Shaping a nanobody against a bacterial acyl carrier protein

The site on this bacterial acyl carrier protein posed a problem of mixed chemistry. Its helices presented hydrophobic side chains among charged ones, so a binder had to cover the former without burying the latter unpaired. Every structure and binding outcome here came from prediction, and none from measurement.

Target sequence: MNHERVFMLNKIKSAIAKQLSLDVSEVHDDSLIIDDLGADSLDAVELLMELEDQFGVSIPDEDVSELKTVLDIDHYIELKRNENRGNL

Starting nanobody: DVQLVESGGGLVQPGGSLRLSCAASGFTFRTDALGWFRQAPGKEREFIGAIDPITDIAYYEVSEKGRFTISRDNSKNTLYLQMNSLRPEDTAVYYCAAIVTDYAGDTDVYWGQGTLVTVSS

This is the structural model for those sequences.
Amino acid sequence: MNHERVFMLNKIKSAIAKQLSLDVSEVHDDSLIIDDLGADSLDAVELLMELEDQFGVSIPDEDVSELKTVLDIDHYIELKRNENRGNL
Amino acid sequence: DVQLVESGGGLVQPGGSLRLSCAASGFTFRTDALGWFRQAPGKEREFIGAIDPITDIAYYEVSEKGRFTISRDNSKNTLYLQMNSLRPEDTAVYYCAAIVTDYAGDTDVYWGQGTLVTVSS
């Protein structure tokens, strides 16, 4: 993993842990936001809004159902950031 | 030119505290993150934590276990790593790093030279 990606993944894990009142050591790449980390529907919405804010991306409602694991979120944000750079 | 210069390393006894500084200059582009890594002998470089320079929100790798704190001075030219309850396994060269994006959207990681921290009796 390149060092740029290390910064991003750790930022995402930290945001998840903070929003769900967890120790960051409980947040793994394959953790399910709802089933493993205990988020309810409101927690999930608030988390995604925070991530939109921190990373400057938009997460349309139709995409939310695809974001089940920590790694799903990481890949989605990376894709959205690359689309922004690629549109230049 | 982007320059990162670490200082504050040295010999400290177990259980002690140490504050590392990173003087940052030459940022004519947007800085996306400022952070700390370390490299112990014979090991790969390990992420400690970073700070978002816009929000000042710090984030950390899980293994730091709350002993390390990242902050910046009021001028935002100096990044700090406060290390408490130091252990011999914290012995490493500590590196400051920055993620910088230019106006064309290309990103790069810039590194300081490192500062040695030795935790030993």
């Amino acid at each position: 993993m390149n060092h740029e990606r290390v910064f991003m993944l750790n930022k995402i894990k930290s945001a998840i842990a903070k929003q769900l009142s967890l120790d960051v050591s409980e947040v793994h790449d394959d953790s399910l936001i709802i089933d493993d980390l205990g988020a309810d529907s409101l927690d999930a919405v608030e988390l995604l809004m925070e991530l939109e804010d921190q990373f400057g991306v938009s997460i349309p409602d139709e995409d939310v159902s695809e974001l089940k694991t920590v790694l799903d979120i990481d890949h989605y944000i990376e894709l959205k950031r690359n689309e922004n750079r690629g549109n230049l | 030119d982007v320059q990162l210069v670490e200082s504050g390393g040295g010999l400290v006894q177990p259980g002690g505290s140490l504050r590392l500084s990173c003087a940052a200059s030459g940022f004519t582009f947007r800085t996306d993150a400022l952070g700390w890594f370390r490299q112990a002998p014979g090991k790969e470089r390990e992420f400690i934590g970073a700070i978002d320079p816009i929000t000042d929100i710090a984030y950390y790798e899980v293994s730091e276990k709350g002993r390390f704190t990242i902050s910046r001075d009021n001028s935002k030219n100096t990044l700090y790593l406060q290390m408490n309850s130091l252990r011999p396994e914290d012995t490493a060269v500590y590196y400051c790093a920055a993620i910088v994006t230019d106006y064309a959207g290309d990103t790069d990681v810039y590194w300081g030279q490192g500062t040695l921290v030795t935790v030993s009796s």

Residues were numbered sequentially along each chain, without an antibody numbering scheme. At the start, the binder's Ala33, Phe37, Phe47, Ala50, Tyr59 and Ile99 surrounded the target's Phe7, and its Asp52 formed a salt bridge with the target's Lys11. Each variant was made from the working design, the best one so far.

1. The first variant combined I99Y and D106R in CDR3. Ile99 had rested against the target's Glu4 and Phe7, while Asp106 had no steady partner. Owing to these mutations, the predicted complex strengthened, and both entered the working design. Tyr99 kept the old contacts, reached the target's Met8 and hydrogen-bonded to its Arg81. Arg106 found no lasting partner, so the tyrosine offered the more visible explanation, though neither mutation was tested alone.

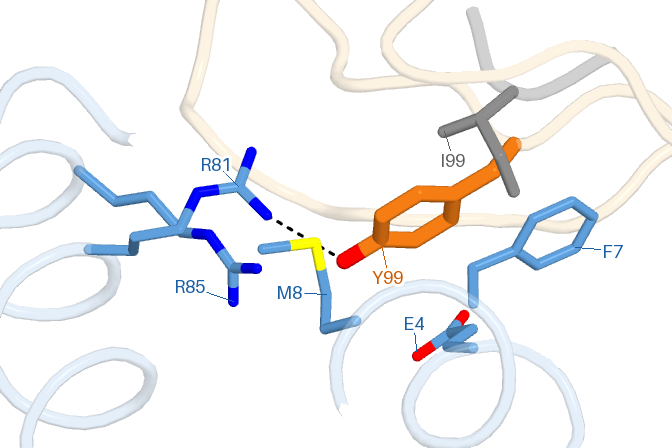
I99Y is shown with the old side chain gray, the new one orange, and target residues Glu4, Phe7, Met8, Arg81 and Arg85 blue. These views use one predicted model apiece and draw its polar contacts as dashes; a bond that most other predictions lack is treated as absent in the text.

2. Y59G removed a CDR2 ring that lay against the target's Asn10, Lys11 and Ser14 and hydrogen-bonded to its Phe7 backbone. G105L replaced a CDR3 glycine whose backbone bonded to the target's Arg85. When this pair was evaluated, the result was a far looser predicted binder than the working design. No reliable pose emerged, perhaps because aromatic packing was lost or CDR3 needed glycine's flexibility.

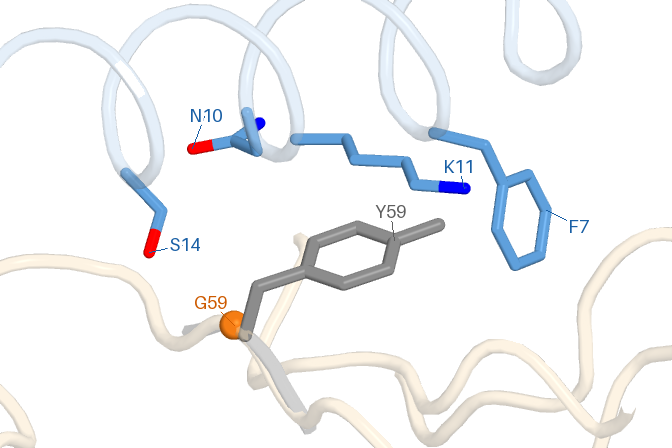
Y59G is shown with target residues Phe7, Asn10, Lys11 and Ser14.

3. D52E, Y99A and V109N came together. Asp52 in CDR2 had paired with the target's Lys11, Tyr99 had touched its Glu4, Phe7, Met8 and Arg81, and Val109 in CDR3 its His3, Glu4 and Phe7. With these mutations made, binding was expected to be much poorer. The binder could not be placed confidently, plausibly because two side chains covering Phe7 had become smaller or more polar.

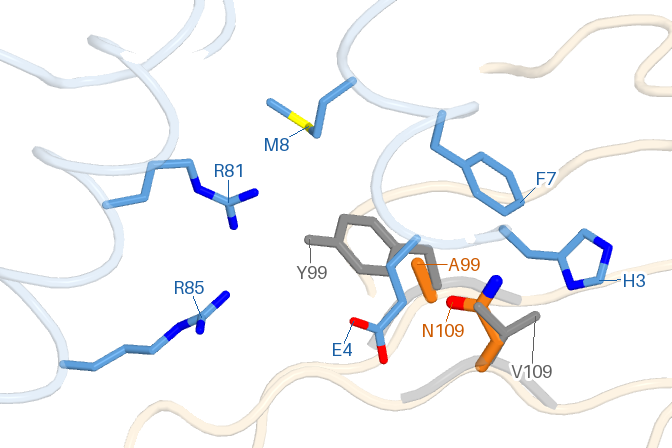
V109N and Y99A appear with target residues including His3, Glu4, Phe7 and Met8.

4. G35Y put a large ring at a CDR1 position that had only grazed the target's Phe7, and R106D reverted a residue with no steady contact. Incorporating them sharply reduced predicted affinity and left no dependable pose. Tyrosine may have crowded the space that Phe7 occupied, although the charge reversal could also have mattered.

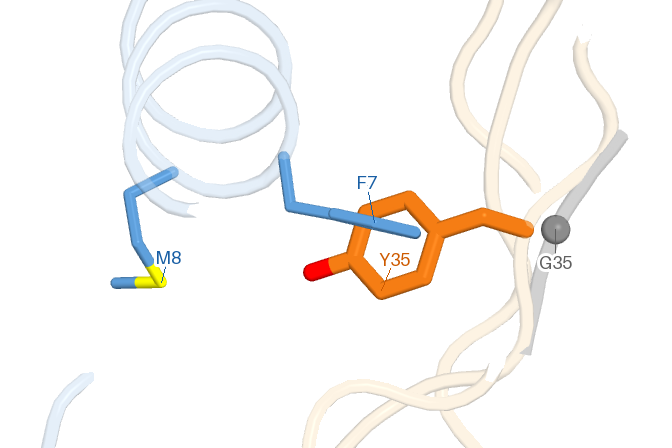
G35Y is shown beside target residues Phe7 and Met8.

5. G105A and V109W enlarged two CDR3 residues, the glycine bonded to the target's Arg85 and the valine against its His3, Glu4 and Phe7. This variant was modelled as a much weaker binder than the working design, with no convincing placement. Tryptophan was possibly too bulky for the valine's niche, and even alanine could have restricted the loop.

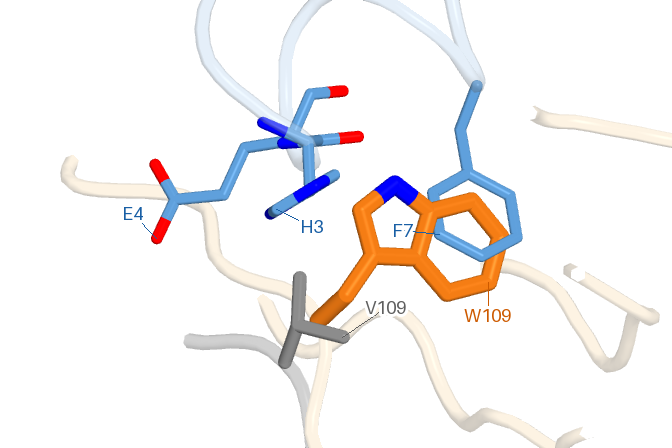
V109W is shown with target residues His3, Glu4 and Phe7.

6. G35A, G105Y and R106G changed the glycine skimming the target's Phe7, the glycine bonded to its Arg85, and an arginine without a stable partner. Owing to the three mutations, the computed complex weakened greatly and its pose became uncertain. Crowding near Phe7 and a reshaped CDR3 were both possible causes.

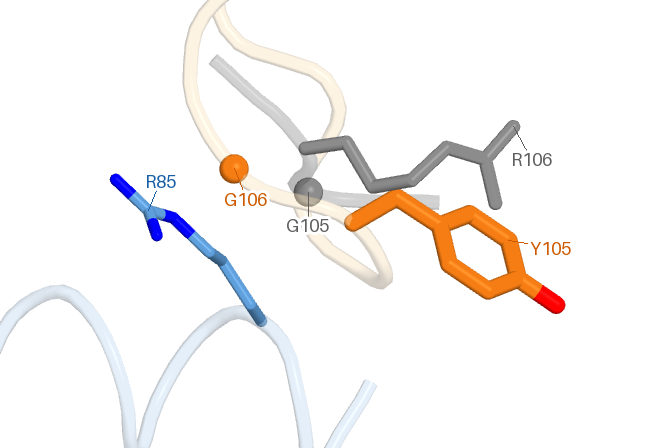
G105Y and R106G appear with the target's Arg85.

7. A33G removed a CDR1 methyl group from against the target's Phe7. D108N neutralized a CDR3 aspartate whose backbone bonded to the target's Glu4, with the two negative charges close together. On evaluation, this was about as tight a predicted binder as the working design, which was retained. In a shifted pose, Gly33 only brushed Phe7 and Asn108 had no steady partner. New contacts with the target's Lys11, Ser14 and Gln54 may have offset the losses.

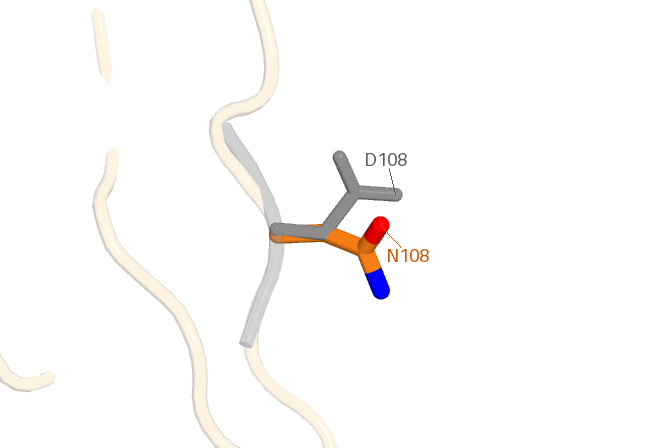
D108N is shown with no target residue near enough to draw.

8. Y99I restored the original isoleucine in place of the tyrosine touching the target's Glu4, Phe7, Met8 and Arg81. V100A trimmed a neighbor with no steady contact. Once both were made, binding was expected to be better, and this became the working design. The pose shifted, setting Ile99 against the target's Phe7, Met8 and Lys11. The binder's Arg30, Asp32 and Arg45 gained contacts with the target's Gln54, Lys11 and His3, respectively, while Asp32 lost a salt bridge to Arg81. Since opposite swaps at position 99 had each accompanied a gain, the preference there probably depended on the other mutations and the pose.

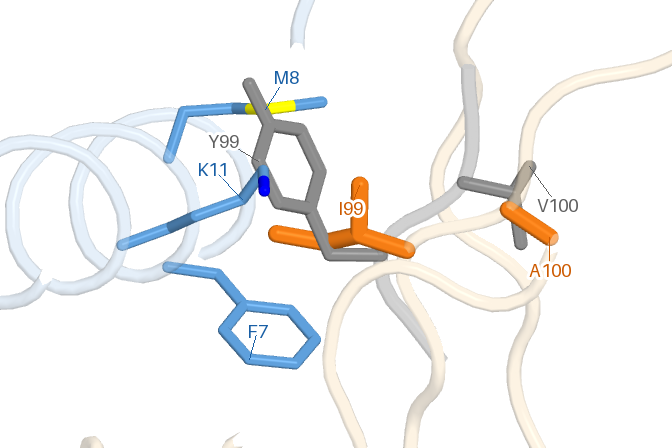
Y99I and V100A appear with target residues Phe7, Met8 and Lys11.

9. A33P and I99L altered two residues lying against the target's Phe7, with Ile99 also meeting its Met8 and Lys11. Incorporating them lowered predicted affinity steeply, and no trustworthy pose remained. Proline, which constrains the backbone and lacks an amide hydrogen, may have distorted CDR1, while leucine's different branching may have fitted less well.

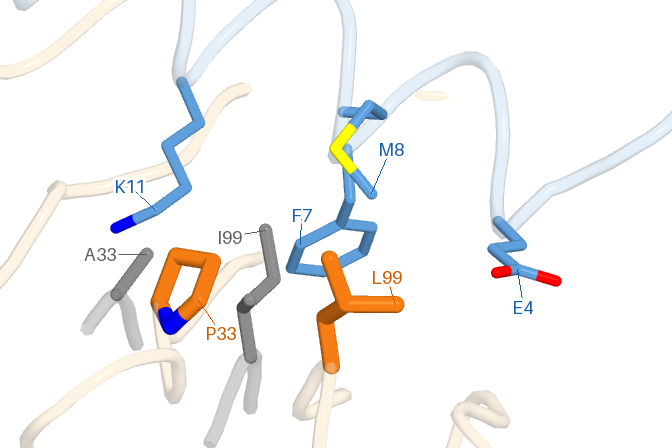
I99L and A33P appear with target residues Glu4, Phe7, Met8 and Lys11.

10. G35Y, I99L and V109A all bordered the target's Phe7, which Gly35 had touched lightly and Ile99 and Val109 more fully. The variant was predicted to be a far weaker binder than the working design and lacked a reliable pose. Adding bulk at one point and removing it at another probably spoiled the fit around the ring.

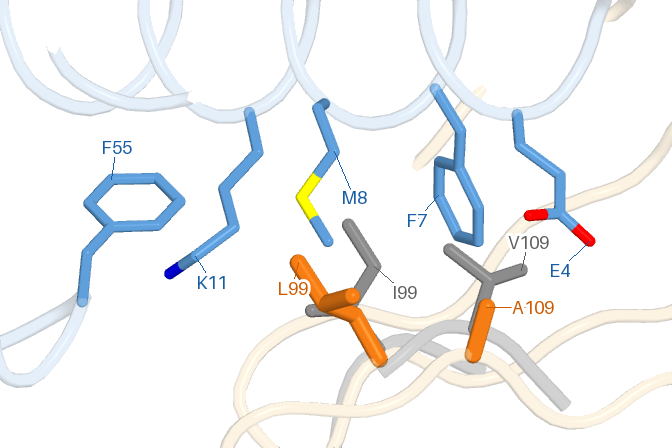
I99L and V109A appear with target residues Glu4, Phe7, Met8, Lys11 and Phe55.

11. D32K reversed a CDR1 charge that lay against the target's Lys11, while L34V and A98F changed residues at the fringe of its Phe7. Owing to this combination, the modelled complex weakened severely, with no settled arrangement. Repulsion between the lysines or the bulk of the binder's new Phe98 could have been responsible.

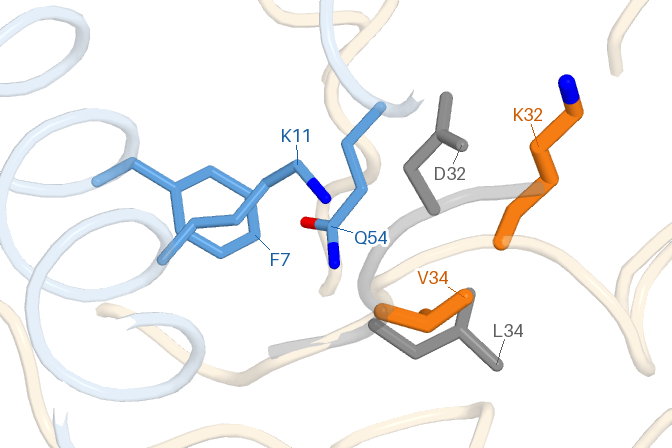
D32K and L34V appear with target residues Phe7, Lys11 and Gln54.

12. Y59F, A97V and I99L were chemically conservative. Tyr59 had by now settled against the target's Asn10, Ser14 and Val24, Ala97 against its Phe7, and Ile99 against its Phe7, Met8 and Lys11. Evaluating the trio gave a looser predicted binder than the working design. Phe59 traded Val24 for Lys11, Val97 stayed on Phe7, and Leu99 traded Lys11 for the target's Phe55. The binder's Arg30 and Trp111 lost hydrogen bonds to the target, which may have outweighed a salt bridge regained by its Asp52.

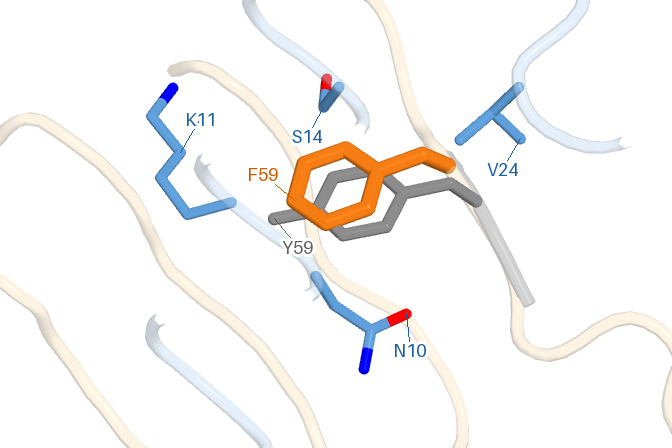
Y59F is shown with target residues Asn10, Lys11, Ser14 and Val24.

13. T31I and D32L in CDR1 accompanied Y103G in CDR3. Of the old residues, only Asp32 had a steady contact, with the target's Lys11. With all three made, binding was expected to be far better, and they joined the working design. Leu32 lay against the target's Lys11 and Gln54 and hydrogen-bonded to Lys11 through its own backbone, while the binder's Thr107 gained a bond to the target's Phe55 backbone. Leucine plausibly suited the hydrocarbon stretch of the lysine side chain. Ile31 and Gly103 made no lasting contacts but could have helped through loop shape.

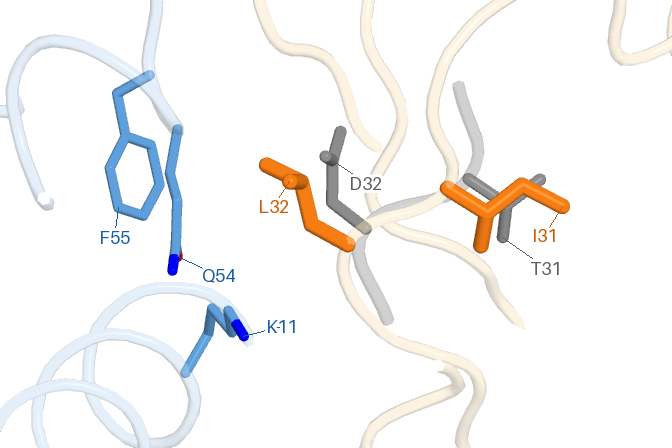
D32L and T31I appear with target residues Lys11, Gln54 and Phe55.

14. L32I moved the branch point of the side chain against the target's Lys11 and Gln54, and G35E replaced the glycine grazing its Phe7. Incorporating both greatly reduced computed affinity, leaving no credible pose. Burying a carboxylate beside Phe7 was a likely cost, so the result said little about isoleucine alone.

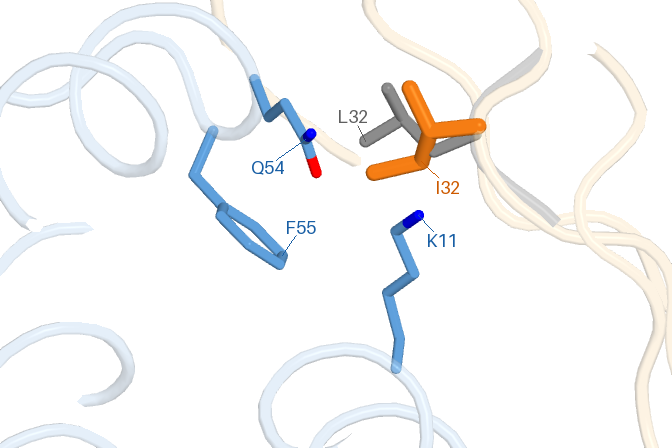
L32I is shown with target residues Lys11, Gln54 and Phe55.

15. A33P was combined with T107S and D108E. Ala33 had touched the target's Phe7, Thr107 had lain against its Phe55 and hydrogen-bonded with Phe55 and Arg81, and Asp108 now formed salt bridges with its Arg81 and Arg85. The variant was a much weaker predicted binder than the working design and could not be positioned reliably. Proline was again a suspect, though losing threonine's methyl or lengthening the acid could have disturbed CDR3.

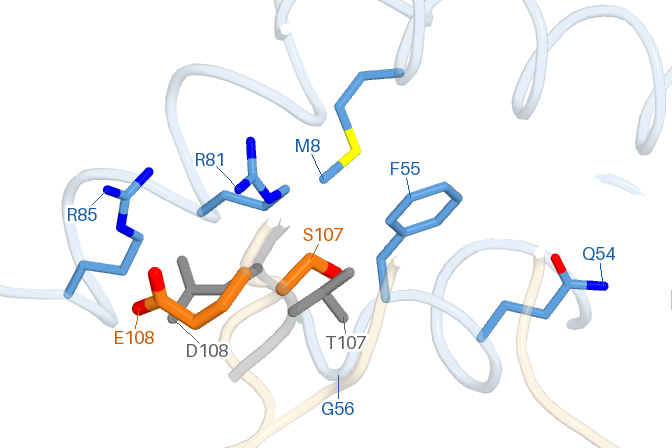
T107S and D108E appear with target residues including Phe55, Arg81 and Arg85.

16. L32G, G105V and D108L changed the leucine on the target's Lys11 and Gln54, a glycine now skimming its Phe55 and Gly56, and the aspartate paired with its Arg81 and Arg85. Owing to these mutations, the predicted complex weakened drastically, and no clear pose was found. Removing both the leucine's packing and the acid's charge probably contributed.

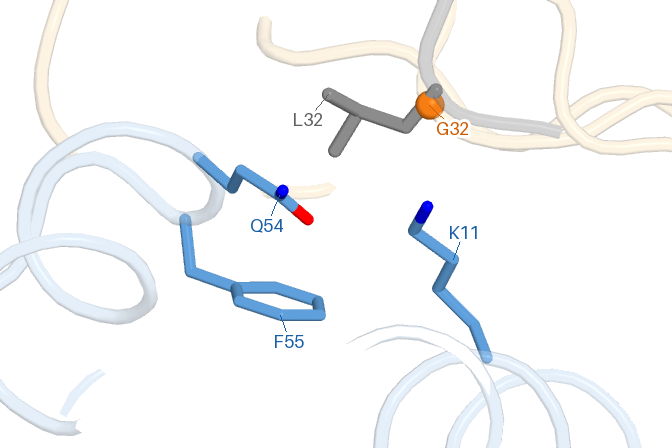
L32G is shown with target residues Lys11, Gln54 and Phe55.

17. T55I and Y59D both fell in CDR2, where Thr55 had met the target's Lys18 and Tyr59 its Asn10, Ser14 and Val24. When evaluated, the pair gave a looser predicted binder than the working design. Ile55 still touched Lys18, and Asp59 hydrogen-bonded to Asn10 and Ser14 while retaining Val24. The contacts did not readily explain the decline, although the new bonds may not have repaid the cost of losing a ring and stripping water from a charge.

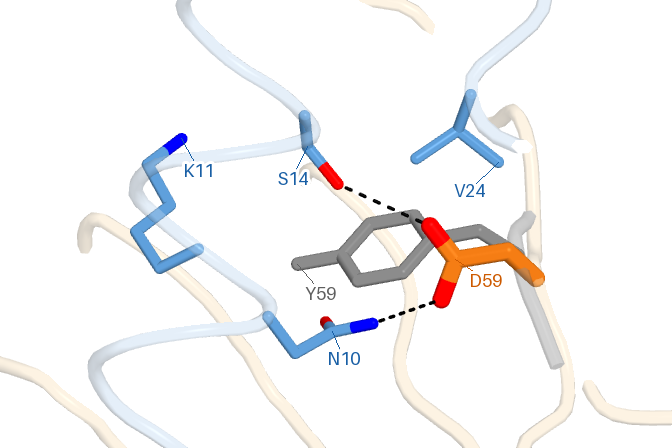
Y59D is shown with target residues Asn10, Lys11, Ser14 and Val24.

18. A97P replaced an alanine against the target's Phe7, and D108N neutralized the partner of its Arg81 and Arg85. With both made, binding was expected to be far poorer. The pose shifted, Pro97 scarcely reached Phe7, and Asn108 held no steady contact. D108N had been tolerated in variant 7, before those salt bridges existed, so the charge may have grown more valuable, though proline could also have explained the loss.

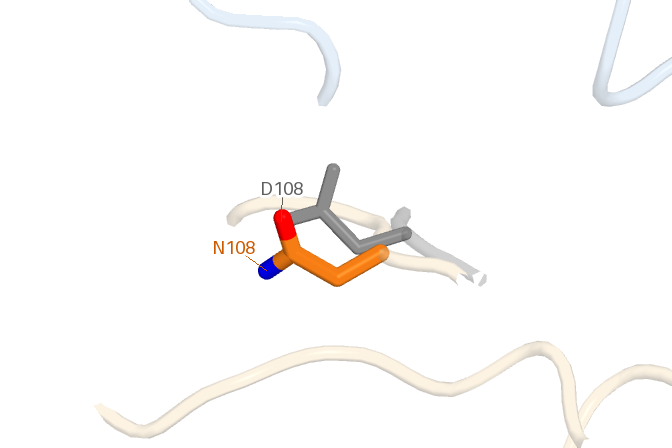
D108N appears without any target residue close enough to draw.

The best design was variant 13, which carried T31I, D32L, V100A, Y103G and D106R and was predicted to bind far better than the start, with a confidently modelled interface.

Final sequence: DVQLVESGGGLVQPGGSLRLSCAASGFTFRILALGWFRQAPGKEREFIGAIDPITDIAYYEVSEKGRFTISRDNSKNTLYLQMNSLRPEDTAVYYCAAIATDGAGRTDVYWGQGTLVTVSS

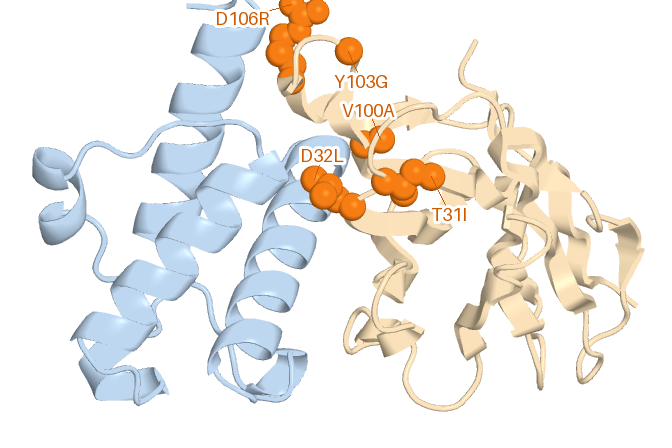
The whole final complex is shown with the target pale blue, the binder pale orange, and side chains that differ from the start as orange spheres.

The predictions favored a close-fitting hydrophobic pocket for the target's Phe7, built from the binder's small Ala33 and Ala97, branched Ile99 and Val109, and aromatic framework residues Phe37 and Phe47. Beside this pocket, they favored the binder's Tyr59 over the target's Asn10, Ser14 and Val24, Leu32 against its Lys11 and Gln54, and Trp111 against its His3 and Glu4. Polar partners completed the interface, with the binder's Arg30 pairing with the target's Asp53, Thr107 bonding to its Phe55 backbone, and Asp108 bridging its Arg81 and Arg85.

The predictions disfavored variants that replaced the binder's Gly35, Gly105, Tyr59 or Val109, or that placed proline at 33 or 97, leucine or alanine at 99, or lysine, isoleucine or glycine at 32. Because mutations always came in groups, each preference remained an inference. Overall, the models favored preserving the fit around Phe7 and seeking additional contacts at the rim of the site.